The starting design is a 116-residue nanobody modelled against RecQ-mediated genome instability protein 2. Its CDR2 lies along a helical stretch of the target, helped by CDR1 and a framework residue, while CDR3 covers the start of that stretch and reaches the neighbouring strands and loops.

Target: MAGDAPGPPVKVLAAQLRGAVRGAGGTWLLGRAEAGRAPLRLRAVWMQGTVLEVERGGARGGSARLQDGSGPFTVLGVEEVPKGRPCLSAGKYVMVMGVVRSCSPEPILRAIKMTDLSENPVHKNMWSLEVEDLQRVIP

Starting nanobody: QLQLVESGGGLVQAGGSMRLSCAASGSISGSIMGWHRQAPGKQRELVAAIINTRIYYDDSVKGRFTISRDNTKNTVYLQMNSLKVEDTAVYYCARWDTDNPEEFYWGQGTQVTVSS

In silico complex, binder last:
């Protein structure tokens, strides 16, 4: 009945999302066939990035274009989530939990949660290792 | 509520070695553990961090410092070799969860002084 429901949010890089294909029920599939593993099924993701550009207000609920070193991605609805408005500033380093809306040519997320991580540079330095570590243990 | 207690600091001559320990009051499994340092008049900076077997080092300490951990003892270590005067600082242990990166736990710090 709920066998296609995705698990908890997956940590991903922008480049990985660009390669994802649409799955059932608003999910997305990241292939792992070269490792002999089933694709990662996801709808919600965790991403981190530096804010490049911002747009306040409007029908999109405020938006930010971010990059994580692997590529850019866009987050919509930033003003509609707790702690989102302070993240609408170029140069901030932020973490986003969001629902994937599209993956190419550039990933687009709808924000669920946002956090300004700028105060401690450890987050940026460790993010790719955190992504790799989490994905390694997902069956 | 998690407590982190650093030990092993002190005075050492340049070129010498020192091992710092950080004992946690609870499980550190699944967490990112790190060492930061703060020299007088400077900002606190990340020195090294570990998640499982994946390790980060600041360029200024690569090849000289080694971070490791023992999950059964809830302890993380920093082995510091070929110490330089510029390594003088208060060294802080830190912990955060991979799912809640905005939460940090800091130790009280241990002084490392490298004399010429």

All structures and binding changes here come from a computational model's assessment of each variant, and none is measured. Numbering is sequential along each chain, not an antibody scheme. Every edit is made on the binder, starting from the baseline, meaning the best design so far.

## Mutant 1: E102->F

In CDR3, E102 forms a salt bridge with target K113 and rests against target T115. The E102->F variant is predicted to bind worse. The model cannot place it reliably, so contacts offer no explanation, though a bulky ring may be hard to fit here.

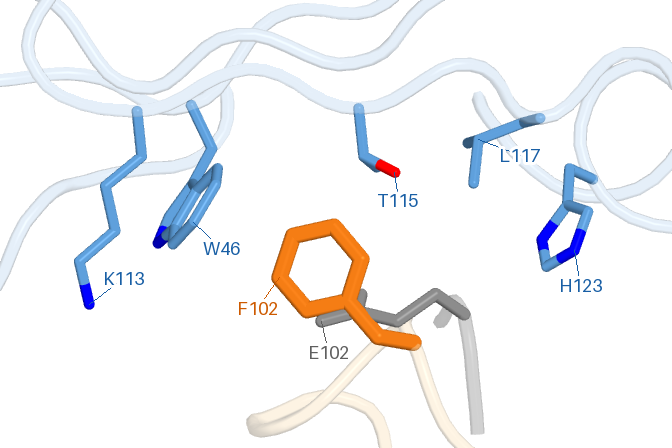
E102->F near target K113, T115 and L117, with the old side chain gray, the new one orange and target residues blue. In every panel, a dashed line is a polar contact in that particular model; the text goes by what most predictions agree on, which may be fewer bonds.

## Mutant 2: P101->F

Next door, P101 sits against target M95, and its backbone hydrogen-bonds to target H123. P101->F is expected to weaken the complex. Again there is no trustworthy pose, but the loop may depend on proline's compact, rigid ring.

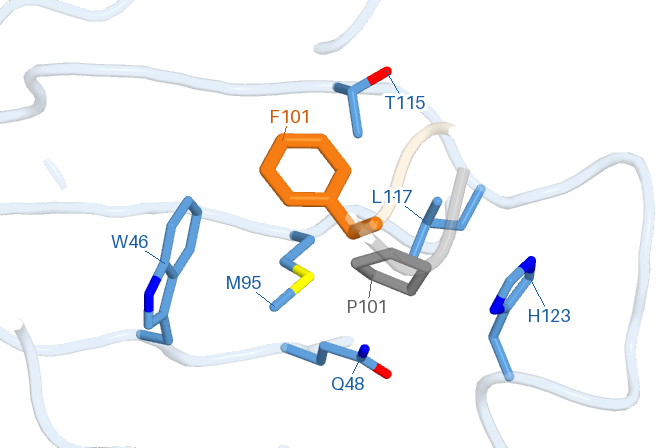
P101->F near target M95, L117 and H123.

## Mutant 3: D99->Y

D99, also in CDR3, only grazes target W46. Once D99->Y is introduced, the modelled interaction strengthens, and this becomes the baseline. The tyrosine lies against W46, and CDR2 picks up contacts with target L129 and D133. Trading a carboxylate for a larger, uncharged side chain plausibly suits the surroundings of a tryptophan, whether or not the ring itself matters.

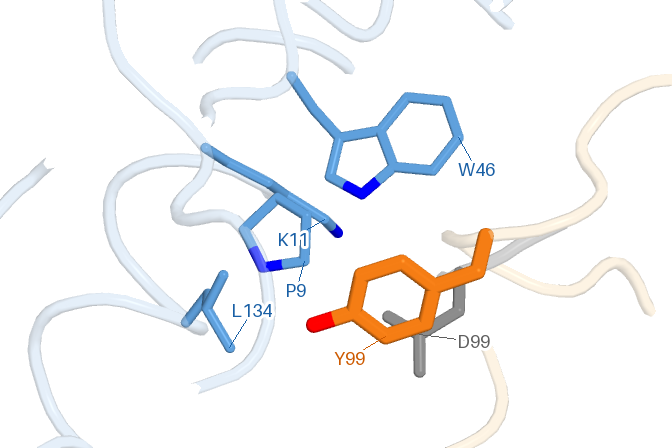
D99->Y near target K11 and W46.

## Mutant 4: P101->Q

P101 now touches target M95 and L117 and keeps its backbone bond to target H123. Relative to the baseline, P101->Q greatly weakens the predicted association. Glutamine reaches the same partners, but binder L46, I51 and T53 lose contacts along the target helix, even as binder T98 gains a backbone bond to target K11. Proline probably holds CDR3 in a shape that seats the rest of the interface.

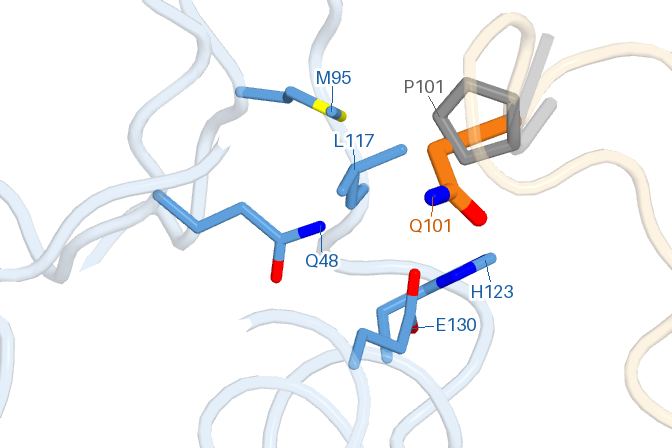
P101->Q near target M95, L117 and H123.

## Mutant 5: W96->V

W96 in CDR3 leans on target V122 and H123. Computed affinity following W96->V turns out higher, so the edit joins the baseline. Valine keeps the H123 contact. Binder I32 now meets target M126 and binder R54 gains a salt bridge to target D133, while some other contacts with those target residues drop away. The smaller side chain may let the helix settle more comfortably.

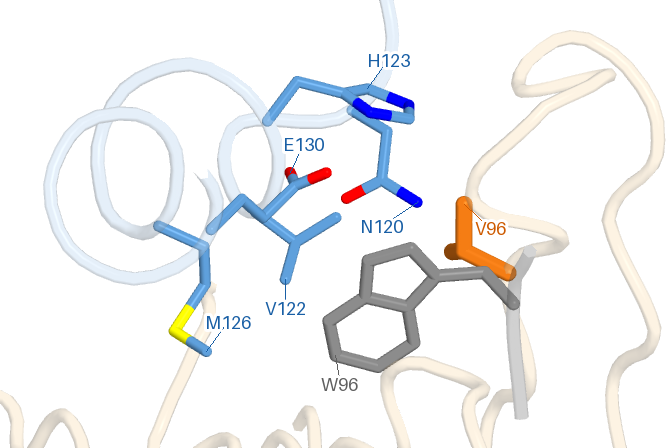
W96->V near target V122, H123 and M126.

## Mutant 6: Y56->H

In CDR2, Y56 lies against target N125. The Y56->H variant is predicted to bind about equally, so the baseline stays. Histidine holds the same contact, and binder Y99 gains contacts with target K11 and W46. One flat, polar ring seems able to stand in for another.

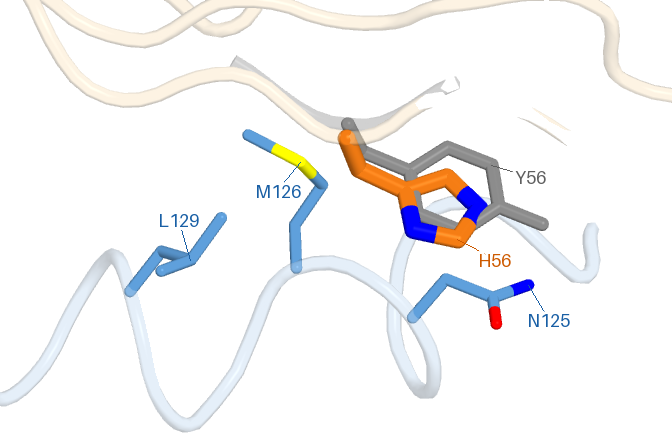
Y56->H near target N125, M126 and L129.

## Mutant 7: N52->F

N52 in CDR2 nestles against target D133 and hydrogen-bonds to it. N52->F is expected to weaken the complex severely. The phenyl ring lies against target R136 instead. It cannot donate a hydrogen bond to the aspartate, and the new contact is apparently a poor substitute.

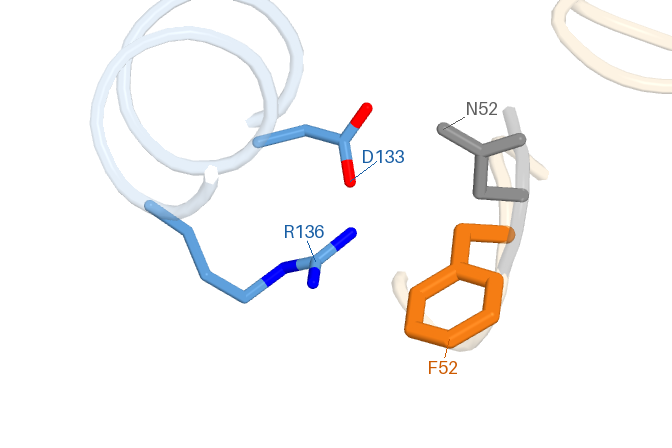
N52->F near target D133 and R136.

## Mutant 8: F104->E

In the current baseline, F104 of CDR3 only brushes target N120. Once F104->E is introduced, the modelled interaction strengthens, and the edit is carried forward. Glutamate accepts a hydrogen bond from N120. The likely gain comes from replacing an underused hydrophobic ring with a group that complements this polar loop residue.

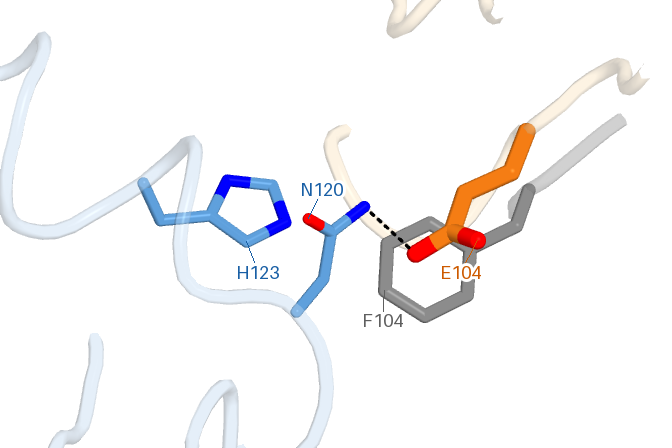
F104->E near target N120 and H123.

## Mutant 9: I55->M

I55 in CDR2 makes marginal contact with target L129. Relative to the baseline, I55->M leaves the predicted association about the same and is not kept. Methionine is just as peripheral, which suggests this side chain contributes little to the interface.

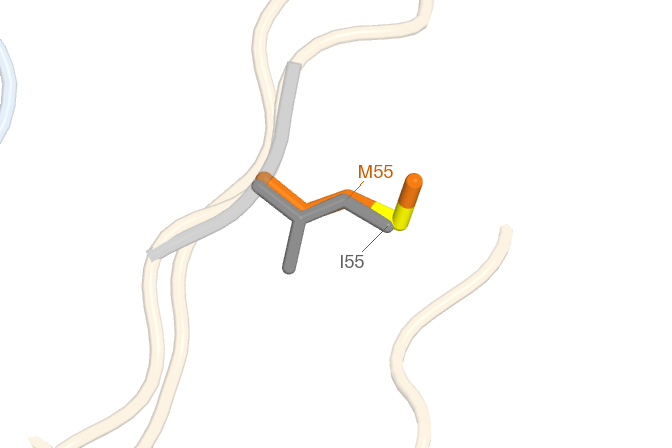
I55->M, with no target residue close enough to be drawn.

## Mutant 10: I32->R

I32 in CDR1 makes a hydrophobic contact with target M126. Computed affinity following I32->R turns out much lower. No dependable pose emerges, so the reason is a guess: a long, charged side chain may fit poorly where isoleucine met methionine.

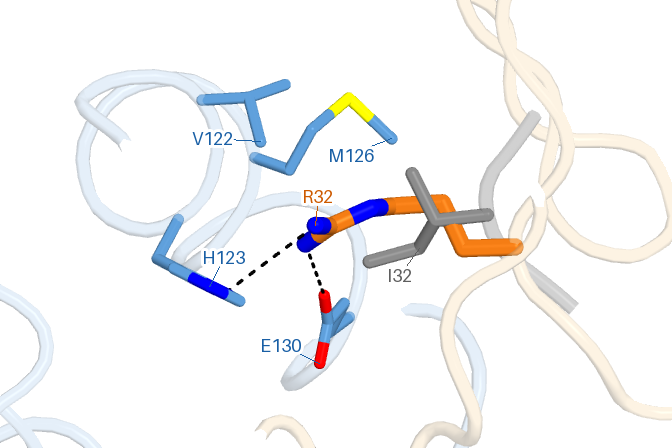
I32->R near target M126 and E130.

## Mutant 11: R54->Y

R54 in CDR2 stretches across target L129, E132 and D133, forming salt bridges with the acids, but it also sits near the positive target R136. The R54->Y variant is predicted to bind about as well, and arginine stays. Tyrosine covers the same residues and hydrogen-bonds to R136. That bond and the relief of charge repulsion may offset the lost salt bridges.

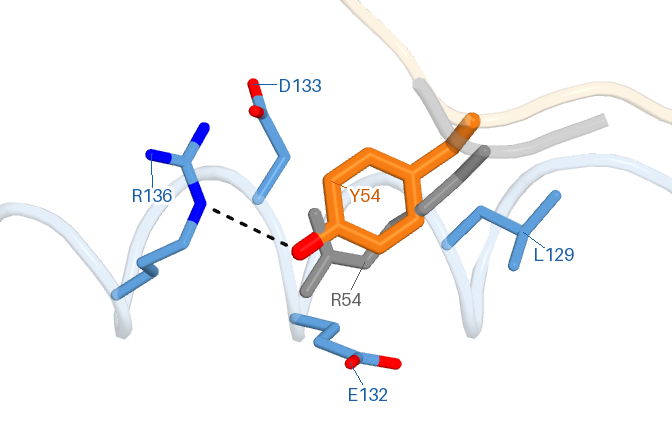
R54->Y near target L129, E132, D133 and R136.

## Mutant 12: I50->A

I50 in CDR2 scarcely reaches target M126. I50->A is expected to leave the complex essentially unchanged, and it is not adopted. Alanine makes a similarly faint contact, so the extra bulk was probably doing little for the interface.

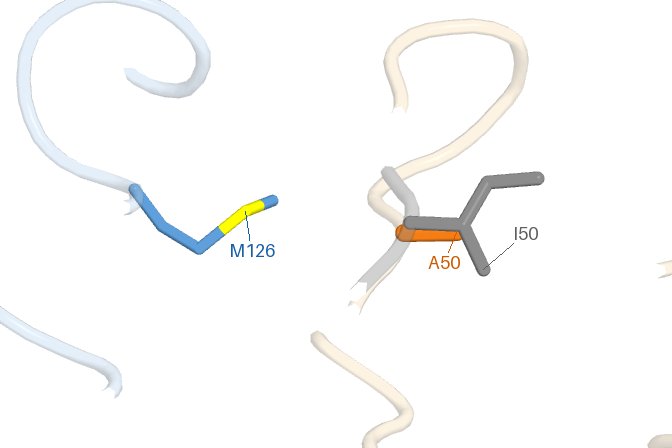
I50->A near target M126.

## Mutant 13: I32->P

Back in CDR1, I32 still rests on target M126. Once I32->P is introduced, the modelled interaction weakens sharply. Proline touches target E130 instead, and binder T98 loses its backbone bond to target K11. Together with the arginine result, this suggests the site needs a hydrophobic side chain that reaches M126 without distorting the backbone.

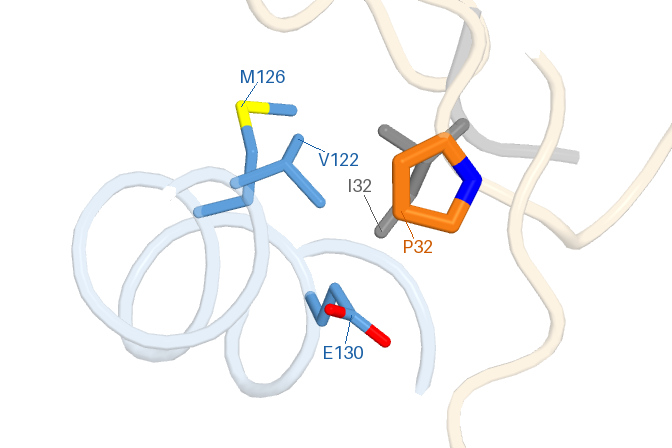
I32->P near target V122, M126 and E130.

## Mutant 14: Y99->M

In this baseline, Y99 of CDR3 lies against target K11. Y99->M does not appreciably alter the predicted association, so tyrosine remains. Methionine finds no consistent partner, and binder T98 loses its contacts with target K11 and E130. The earlier gain at this position may therefore owe more to removing aspartate than to any particular tyrosine contact.

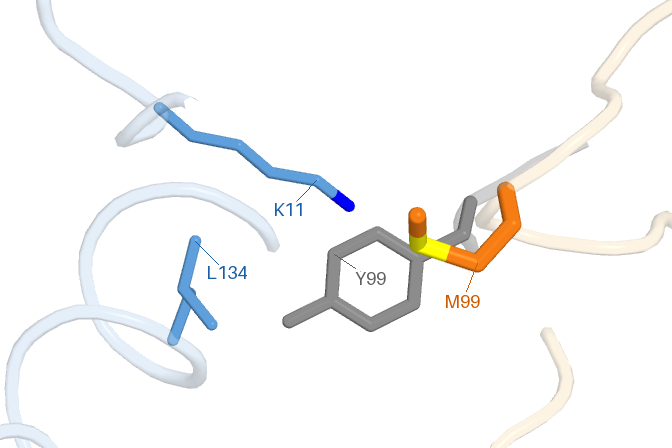
Y99->M near target K11 and L134.

## Mutant 15: E102->T

E102 now forms its salt bridge with target K83 and still touches target T115. Computed affinity following E102->T turns out about the same, and the baseline holds. Threonine only skims target T115, D116 and L117, while binder P101 regains its backbone bond to target H123. The salt bridge looks dispensable, which points to bulk or hydrophobicity as phenylalanine's problem here.

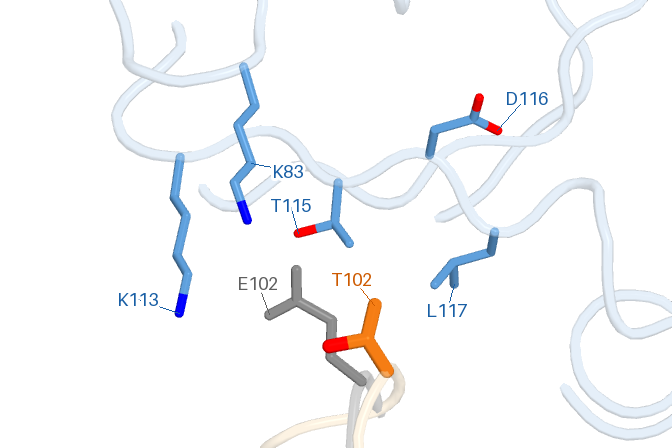
E102->T near target K83, T115, D116 and L117.

## Mutant 16: Y56->L

Y56 in CDR2 still has target N125 as its partner. The Y56->L variant is predicted to bind worse. Leucine actually touches more of the helix, adding target M126 and L129, though binder L46 loses target P121 and binder E102 switches from target K83 to K113. The contacts alone do not explain the drop. Since histidine is tolerated, a flat or polar side chain may be what counts.

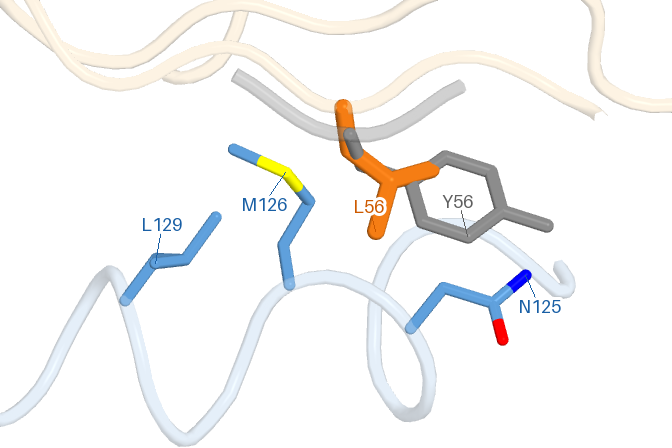
Y56->L near target N125, M126 and L129.

## Mutant 17: N52->P

N52 in CDR2 remains hydrogen-bonded to target D133. N52->P is expected to weaken the complex greatly. Proline hardly reaches D133, and a new bond from binder T53 to that aspartate does not make up for it. Like phenylalanine, proline has no side-chain donor, which is the likeliest shared cause. It may also bend the loop.

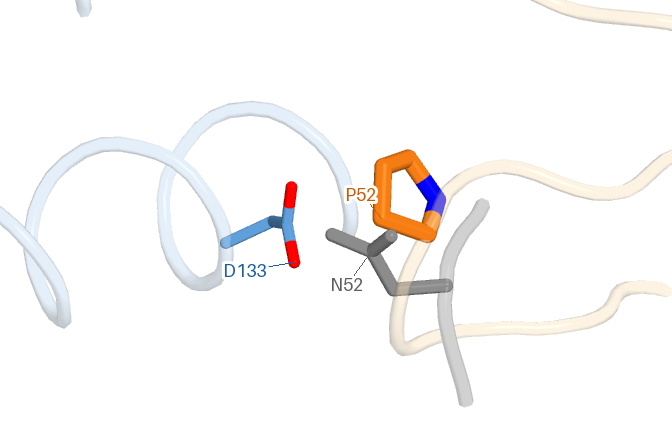
N52->P near target D133.

## The best design and what the target wants

The best design in the series is D99->Y + W96->V + F104->E. It is predicted to bind far better than the start, and its interface is modelled with confidence.

Final nanobody: QLQLVESGGGLVQAGGSMRLSCAASGSISGSIMGWHRQAPGKQRELVAAIINTRIYYDDSVKGRFTISRDNTKNTVYLQMNSLKVEDTAVYYCARVDTYNPEEEYWGQGTQVTVSS

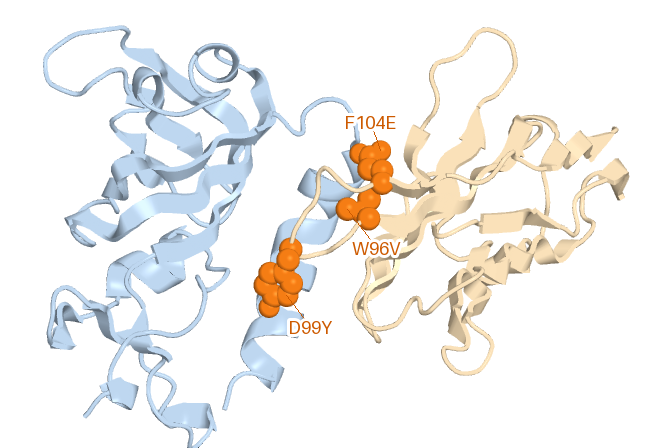
The final complex, with the target pale blue, the binder pale orange and the side chains that differ from the start as orange spheres.

The predictions favor a binder that covers the target's helical stretch from P121 to D133, with hydrophobic contact around target M126 and a hydrogen-bond donor for target D133. Of the binder positions tested, I32, N52 and P101 appear to carry the interface. They supply an aliphatic side chain for M126, a small amide for D133, and a rigid turn against target M95 and L117. Binder L46, A49 and I51 also line the helix, but are untested.

Around that core, the predictions prefer compact valine to tryptophan at binder position 96, an uncharged residue at 99, a polar ring at 56, and a hydrogen-bond acceptor at 104 facing target N120. Binder positions 50, 54, 55 and 102 allow some freedom, even at the cost of salt bridges. The edits to avoid are arginine or proline at 32, loss of the donor at 52, leucine at 56, replacement of the proline at 101, and a bulky aromatic at 102.